# Mutations in a minibinder designed against a cyanobacterial acetyltransferase

The target was the L-methionine sulfoximine/L-methionine sulfone acetyltransferase from Cyanobacteriota.

Target sequence: MDSRDLADASISVRPSKRQDYSAVASIYNQAIATGGMTFHEQELSAGYIQRWVEGFCDRESLLVLVYNDQILGWGVVKRYSDRTGYRFCCETSIYLDSAETGKGYGSILQKALLQKAVELNYHHVVLKIVASNQGSIRFHEQFGFETVGIQEEIGFTHGRWHDVAIMQLILPAH

Starting minibinder sequence: MTDEEYEEELEEIMKEIRKKLEEAKEKDEDSEEVKKLKRALLLTNFKYVDVEMRILEKEAAKKQ

Co-folded model of the target and the binder:
Amino acid sequence: MDSRDLADASISVRPSKRQDYSAVASIYNQAIATGGMTFHEQELSAGYIQRWVEGFCDRESLLVLVYNDQILGWGVVKRYSDRTGYRFCCETSIYLDSAETGKGYGSILQKALLQKAVELNYHHVVLKIVASNQGSIRFHEQFGFETVGIQEEIGFTHGRWHDVAIMQLILPAH
Amino acid sequence: MTDEEYEEELEEIMKEIRKKLEEAKEKDEDSEEVKKLKRALLLTNFKYVDVEMRILEKEAAKKQ
């Protein structure tokens, strides 16, 4: 039992639970509202998140960053493709509450997400970032991700075309 | 060494790794040296995150 130091034990990353899904949706909806961060345009519900997670296999996971019982961010690791040759490739995404960026929380969540990918026996991580989001690109470069290509004008939201950067990372062996 | 001092040390280590990585990529981007440096950068960043987490937890405790 650990109730002695609420603040000292308060920052953690864990698999999501049903009770987290409204916060997960809320954080994602901030990215939708901002524009140029995701290509979803309609707000998501907790029910949408629940159905999404219910479709996961045992090598997919939605993780949440928890601080003082509040969800400050989330990340997901998903299989890249159903084709067997891709079984060691995953795709990841990471989102933080907009009020909580620039405080080191993203790095905590990213480390946990990449460790989960190693634990799930992945070798290659791929991700997609709207190219104008240079902060996210630099954040991922800090962890050794590299841009391998730019998909020009692949998305259209908020009245404009957007490019997407494809980035990759080769994970260390076990 | 304080966590803050260790954080600064890790920042300098990562800066040096990035410099060596750029130099190695100029020679041969597919080399084993490039792969080794990428792994070192990732693992050093993991240590850096651990230190940052300890610093954040100490700051949170002070606000209680």

All structures, and all verdicts on whether a mutation strengthened, weakened or maintained binding, came from computation rather than measurement.

1. Methionine in place of the binder's Leu43 left the ranking essentially unchanged. Both side chains only grazed the target's Pro172 from the binder's second helix, so exchanging one hydrophobic residue for another probably mattered little. The starting design remained the parent.

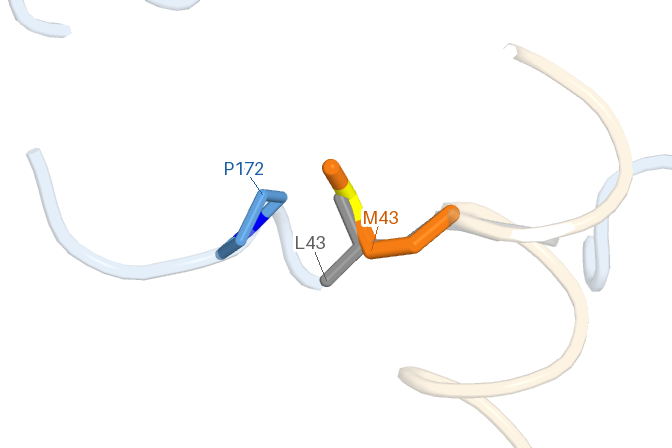
Methionine in place of Leu43 near the target's Pro172, with the old side chain gray, the new one orange and target residues blue. Only one of the repeated predictions is pictured each time, with dashes for its possible hydrogen bonds; only those that persist from model to model count as bonds in the text.

2. Alanine in place of Glu57 gave a predicted loss and was not kept. The glutamate, also on the second helix, had rested against the target's Ile11. The variant could not be placed reliably on the target, but a lone methyl group was plausibly too short to maintain that contact.

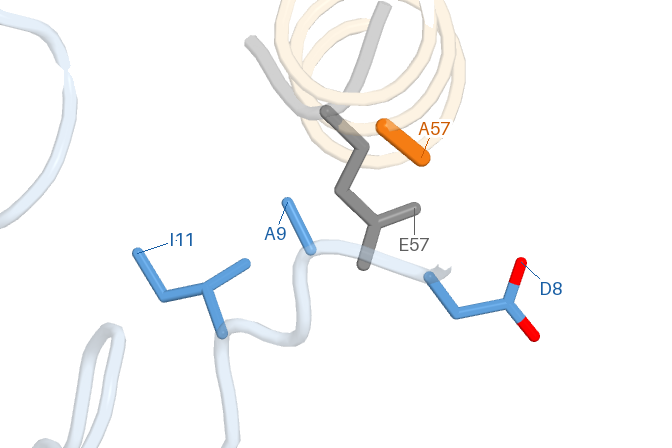
Alanine in place of Glu57, with the target's Asp8, Ala9 and Ile11.

3. With glycine in place of Ala60, the binder ranked lower, and the parent stood. Near the end of the second helix, the alanine had touched the target's Tyr67. No dependable complex emerged, although glycine would be expected both to remove this contact and to loosen the helix.

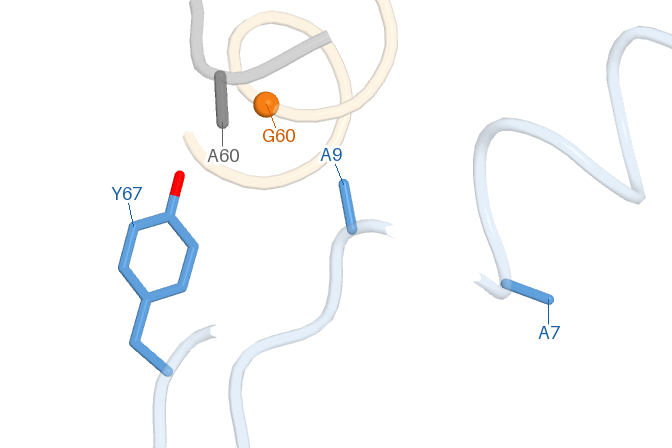
Glycine in place of Ala60, with the target's Ala7, Ala9 and Tyr67.

4. A variant with tyrosine in place of Phe46, leucine in place of Asp50 and leucine in place of Ala60 was predicted to bind far worse and was discarded. In the parent, Phe46 lay against the target's Lys111, Leu114, Gln115 and Phe143, Asp50 formed a salt bridge with Lys111, and Ala60 met Tyr67. The variant's binding mode was uncertain. A hydroxyl in a largely hydrophobic site or the loss of the charge pair could have been costly, but this variant did not separate the mutations.

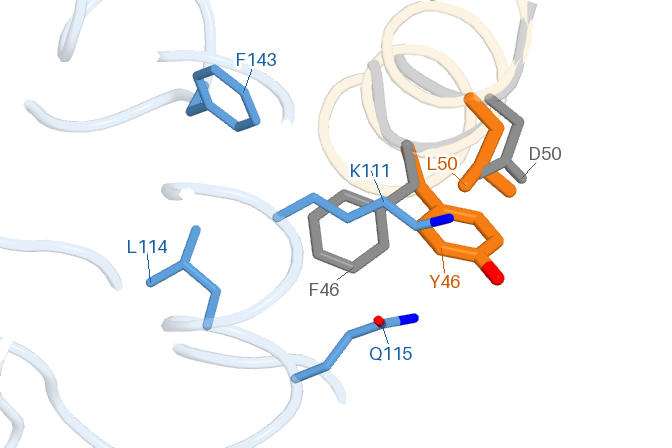
Tyrosine in place of Phe46 and leucine in place of Asp50, overlaid on the parent's pose, with the target's Lys111, Leu114, Gln115 and Phe143.

5. Leucine in place of Arg18, glutamate in place of Phe46 and tryptophan in place of Val49 together produced a large predicted loss, and none was retained. From the first helix, Arg18 had donated a hydrogen bond to the backbone of the target's Gln142, which a leucine side chain cannot do. Val49 had sat among the target's Ser107, Ile108, Lys111 and Phe143, beside the site occupied by Phe46. Crowding by tryptophan and burial of glutamate were also plausible causes, though no trustworthy complex was obtained.

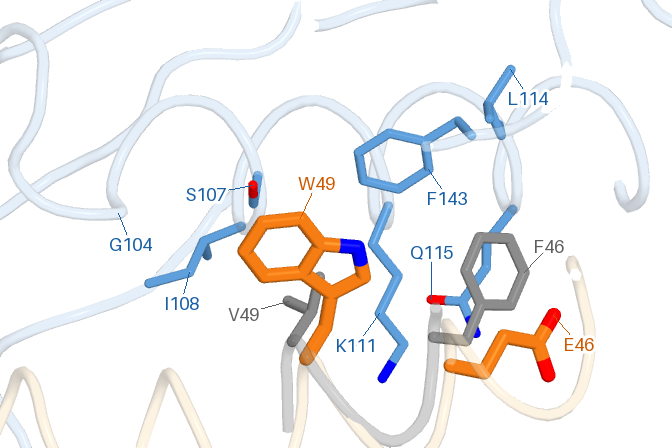
Tryptophan in place of Val49 and glutamate in place of Phe46, overlaid on the parent's pose, with target residues including Ser107, Ile108, Lys111 and Phe143.

6. Tryptophan in place of Ala61 ranked far below the parent and was dropped. The alanine, late in the second helix, had made no persistent contact with the target, and the variant found no well-defined placement. The contacts therefore did not explain the result.

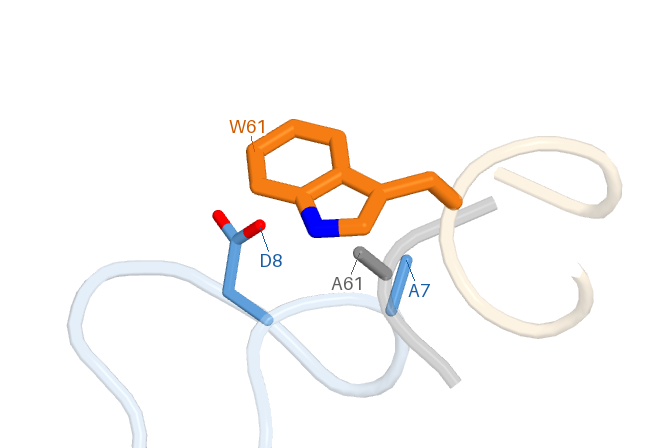
Tryptophan in place of Ala61, with the target's Ala7 and Asp8.

7. Tyrosine in place of Leu56 brought a large predicted loss, leaving the parent unchanged. The leucine, on the second helix, had nestled against the target's Ile11 and Tyr105. The variant's position could not be established, but a long, rigid ring with a polar tip may have been a poor fit for this hydrophobic patch.

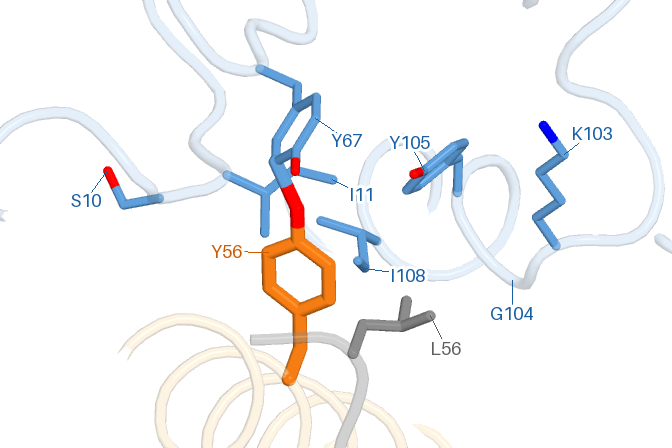
Tyrosine in place of Leu56, with target residues including Ile11, Tyr105 and Ile108.

8. With leucine in place of Phe46, the binder was predicted to bind worse, so phenylalanine stayed. No reliable complex was modelled. Since leucine is also hydrophobic, the site formed by the target's Lys111, Leu114, Gln115 and Phe143 appeared to need the size or flat face of the ring as well.

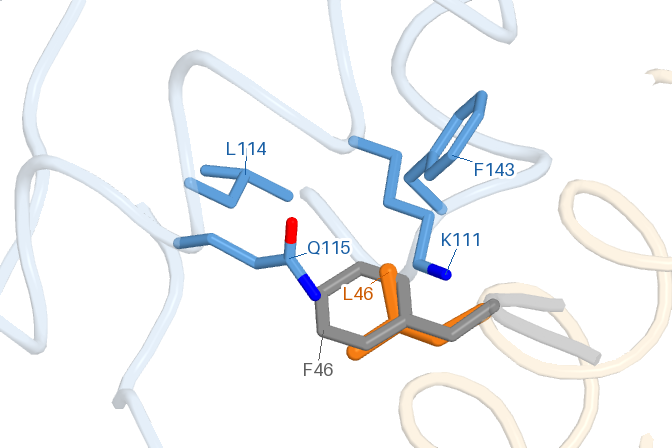
Leucine in place of Phe46, with the target's Lys111, Leu114, Gln115 and Phe143.

9. Phenylalanine in place of Leu56 ranked lower and was set aside. Its contacts could not be determined, but the loss was less severe than with tyrosine. This suggested that an aromatic ring fitted less well than leucine against the target's Ile11 and Tyr105, and that the hydroxyl added a further penalty.

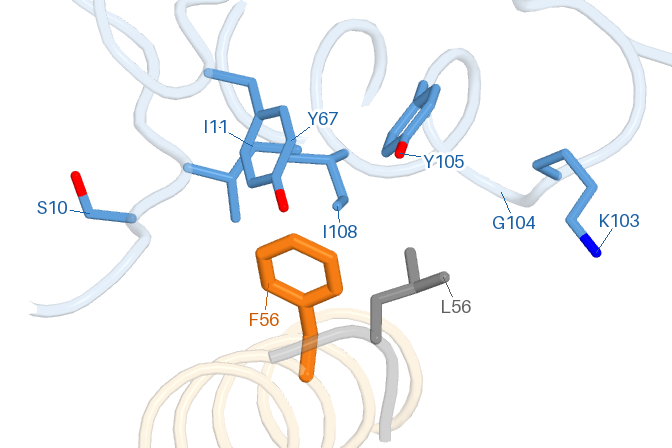
Phenylalanine in place of Leu56, with target residues including Ile11, Tyr105 and Ile108.

10. Aspartate in place of Arg39 yielded a predicted gain, and this variant became the parent. Both residues lay against the target's Pro172 from the early part of the second helix, so the contacts did not account for the difference. One possibility was that a negative charge relieved repulsion among the binder's nearby Lys35, Lys36 and Lys38.

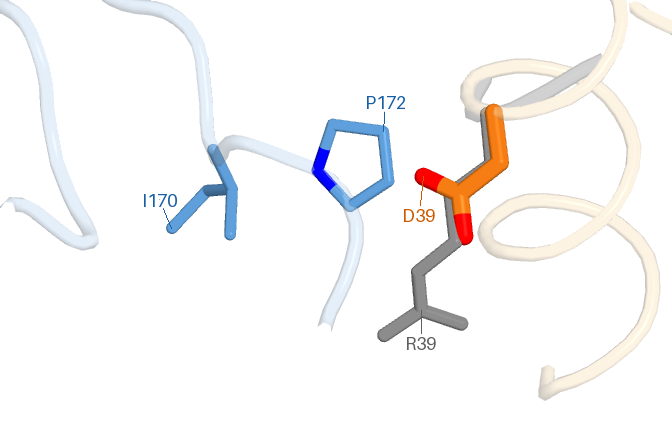
Aspartate in place of Arg39, with the target's Ile170 and Pro172.

11. Tyrosine in place of Glu57 was predicted to bind worse than the new parent and was not adopted. It preserved the contact with the target's Ile11, added a hydrogen bond to that residue's backbone and also reached Ser10. These added contacts left the loss unexplained. Taken with the alanine variant, the result hinted that glutamate's charge or flexible reach mattered beside this target loop.

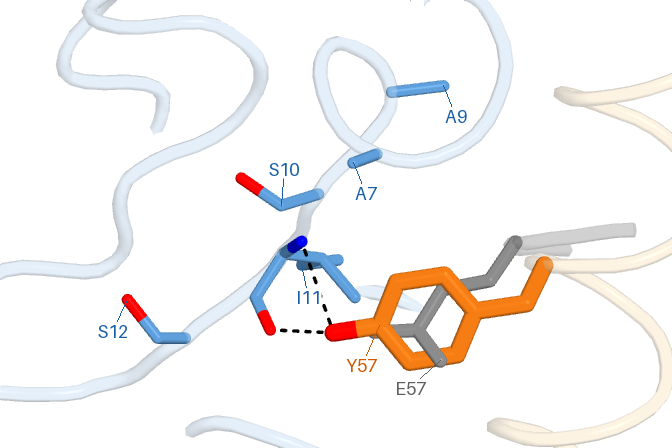
Tyrosine in place of Glu57, with target residues including Ser10 and Ile11.

12. Leucine in place of Ala60, now on its own, ranked far higher and was carried forward. Whereas alanine had met only the target's Tyr67, leucine reached Ile11 as well, and the binder's Gln64 gained a hydrogen bond to Tyr67. The order of glycine, alanine and leucine suggested that filling this hydrophobic space anchored the end of the helix. It also implied that the loss in variant 4 had arisen at position 46, position 50 or both.

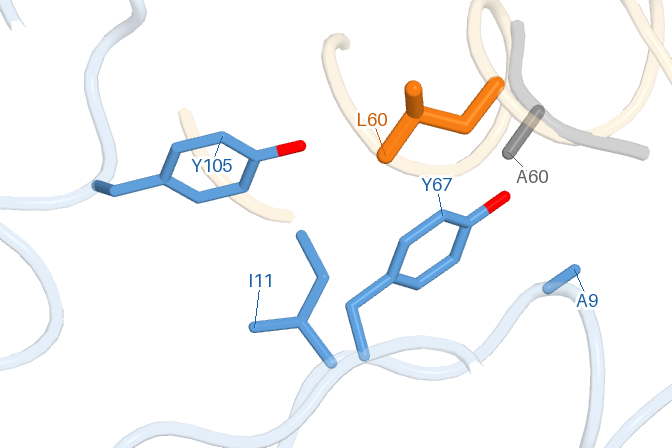
Leucine in place of Ala60, with the target's Ala9, Ile11, Tyr67 and Tyr105.

13. A large predicted loss followed from aspartate in place of Phe46, and the parent was retained. The ring had lain against the target's Lys111, Leu114 and Gln115, whereas the variant had no convincing binding mode. Although aspartate might in principle have paired with Lys111, the site seemed to require broad nonpolar coverage instead.

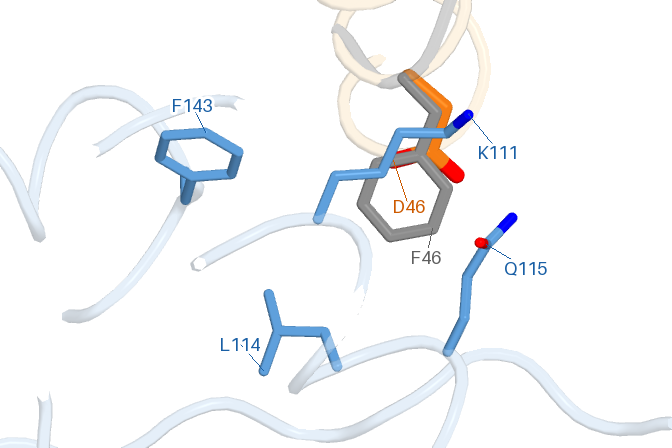
Aspartate in place of Phe46, overlaid on the parent's pose, with the target's Lys111, Leu114, Gln115 and Phe143.

14. The variant combining lysine in place of Glu32, arginine in place of Lys35 and lysine in place of Met53 was predicted to bind better and became the parent. Of these second-helix positions, 32 stayed clear of the target throughout. Unlike the lysine it replaced, Arg35 rested on the target's Ile170 and hydrogen-bonded to its backbone. Lys53 kept methionine's contacts with the target's Ile11 and Ile108 and added a hydrogen bond to the Ile11 backbone. Meanwhile, the binder's Asn45 lost its hydrogen bond to the target's Gln142 backbone and its packing against Phe143. Long side chains with nonpolar stems and hydrogen-donating tips may have outweighed that loss, but no single mutation could be credited.

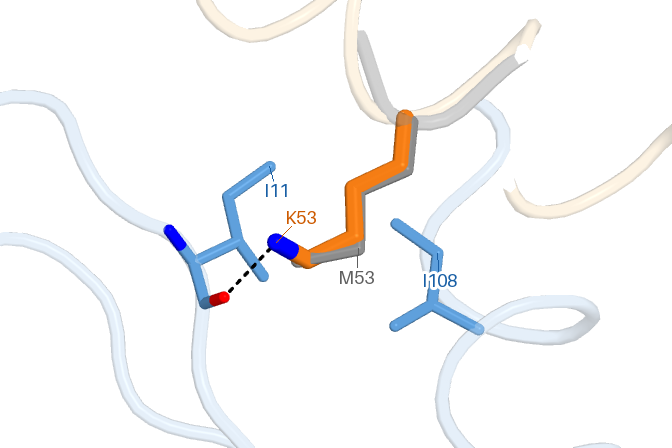
Lysine in place of Met53, with the target's Ile11 and Ile108.

15. Isoleucine in place of Leu56 made no appreciable difference to predicted binding, and leucine was kept. Isoleucine still met the target's Ile11 but touched Gly104 instead of Tyr105. In contrast to the aromatic rings, an aliphatic side chain of the same size appeared to be tolerated.

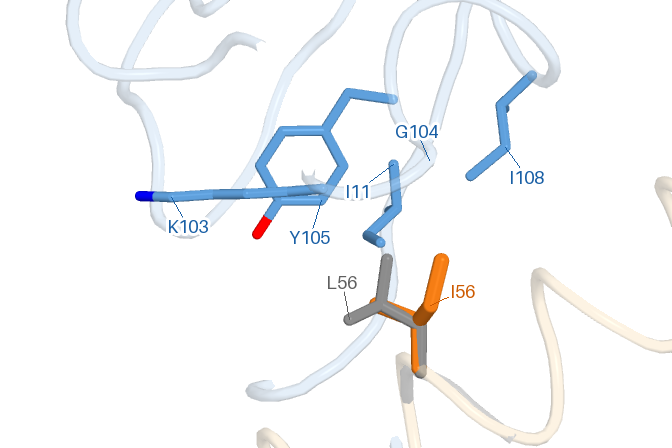
Isoleucine in place of Leu56, with target residues including Ile11, Gly104 and Tyr105.

16. With leucine in place of Asp39, phenylalanine in place of Asn45 and glutamate in place of Leu56, the variant ranked far lower and was not taken forward. The binder settled on the target differently. Position 39 left the target's Pro172 for Gln115, Val118 and Glu119. Phe45 lay on Leu169 and Pro172, whereas asparagine had only brushed Gln142 and Phe143. Glu56 made no stable contact where leucine had met Ile11 and Tyr105. Losing that anchor while adding hydrophobic groups elsewhere may have driven the shift, though the individual effects were not isolated.

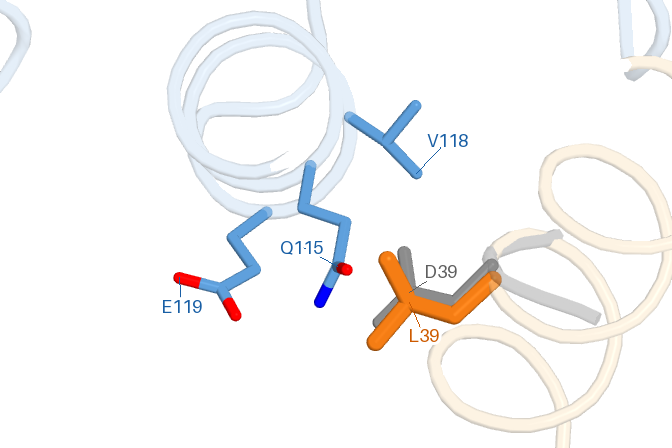
Leucine in place of Asp39, with the parent overlaid on the new pose and the target's Gln115, Val118 and Glu119.

The best design overall was variant 14, which carried Lys32, Arg35, Asp39, Lys53 and Leu60. It ranked far above the starting design, and its interface was modelled with confidence.

Final minibinder sequence: MTDEEYEEELEEIMKEIRKKLEEAKEKDEDSKEVRKLKDALLLTNFKYVDVEKRILEKELAKKQ

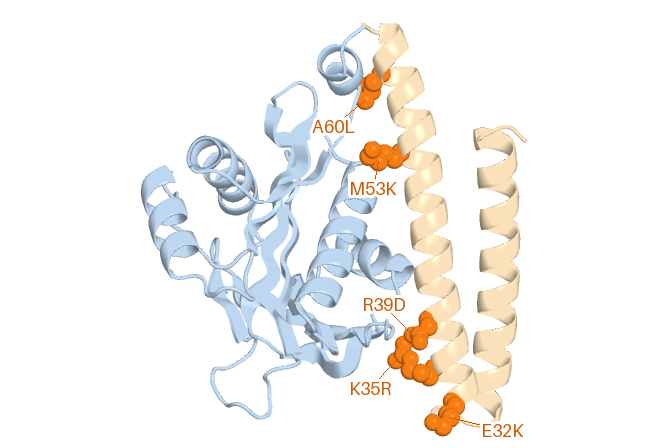
The whole final complex, with the target pale blue, the binder pale orange and side chains differing from the start as orange spheres.

For this target, the predictions favored an interface carried mainly by the binder's second helix. At its center, they favored phenylalanine at position 46, against the target's Lys111, Leu114, Gln115 and Phe143. Toward its end, they favored branched aliphatic residues around the target's Ile11: leucine or isoleucine at 56, and leucine at 60, where it also met Tyr67. Glutamate was preferred at 57, and aspartate over arginine at 39. Arg35 and Lys53, which hydrogen-bonded to the target's backbone at Ile170 and Ile11 respectively, were supported only as part of a combination.

Other binder contacts persisted without being tested singly: hydrophobic packing by Leu42 and Val49 around the target's Phe143, and salt bridges from Asp50 to the target's Lys111 and from Lys25 and Lys38 to its Glu146. The predictions argued against smaller or acidic residues at 46, aromatic rings at 56, alanine or tyrosine at 57, glycine at 60 and tryptophan at 61.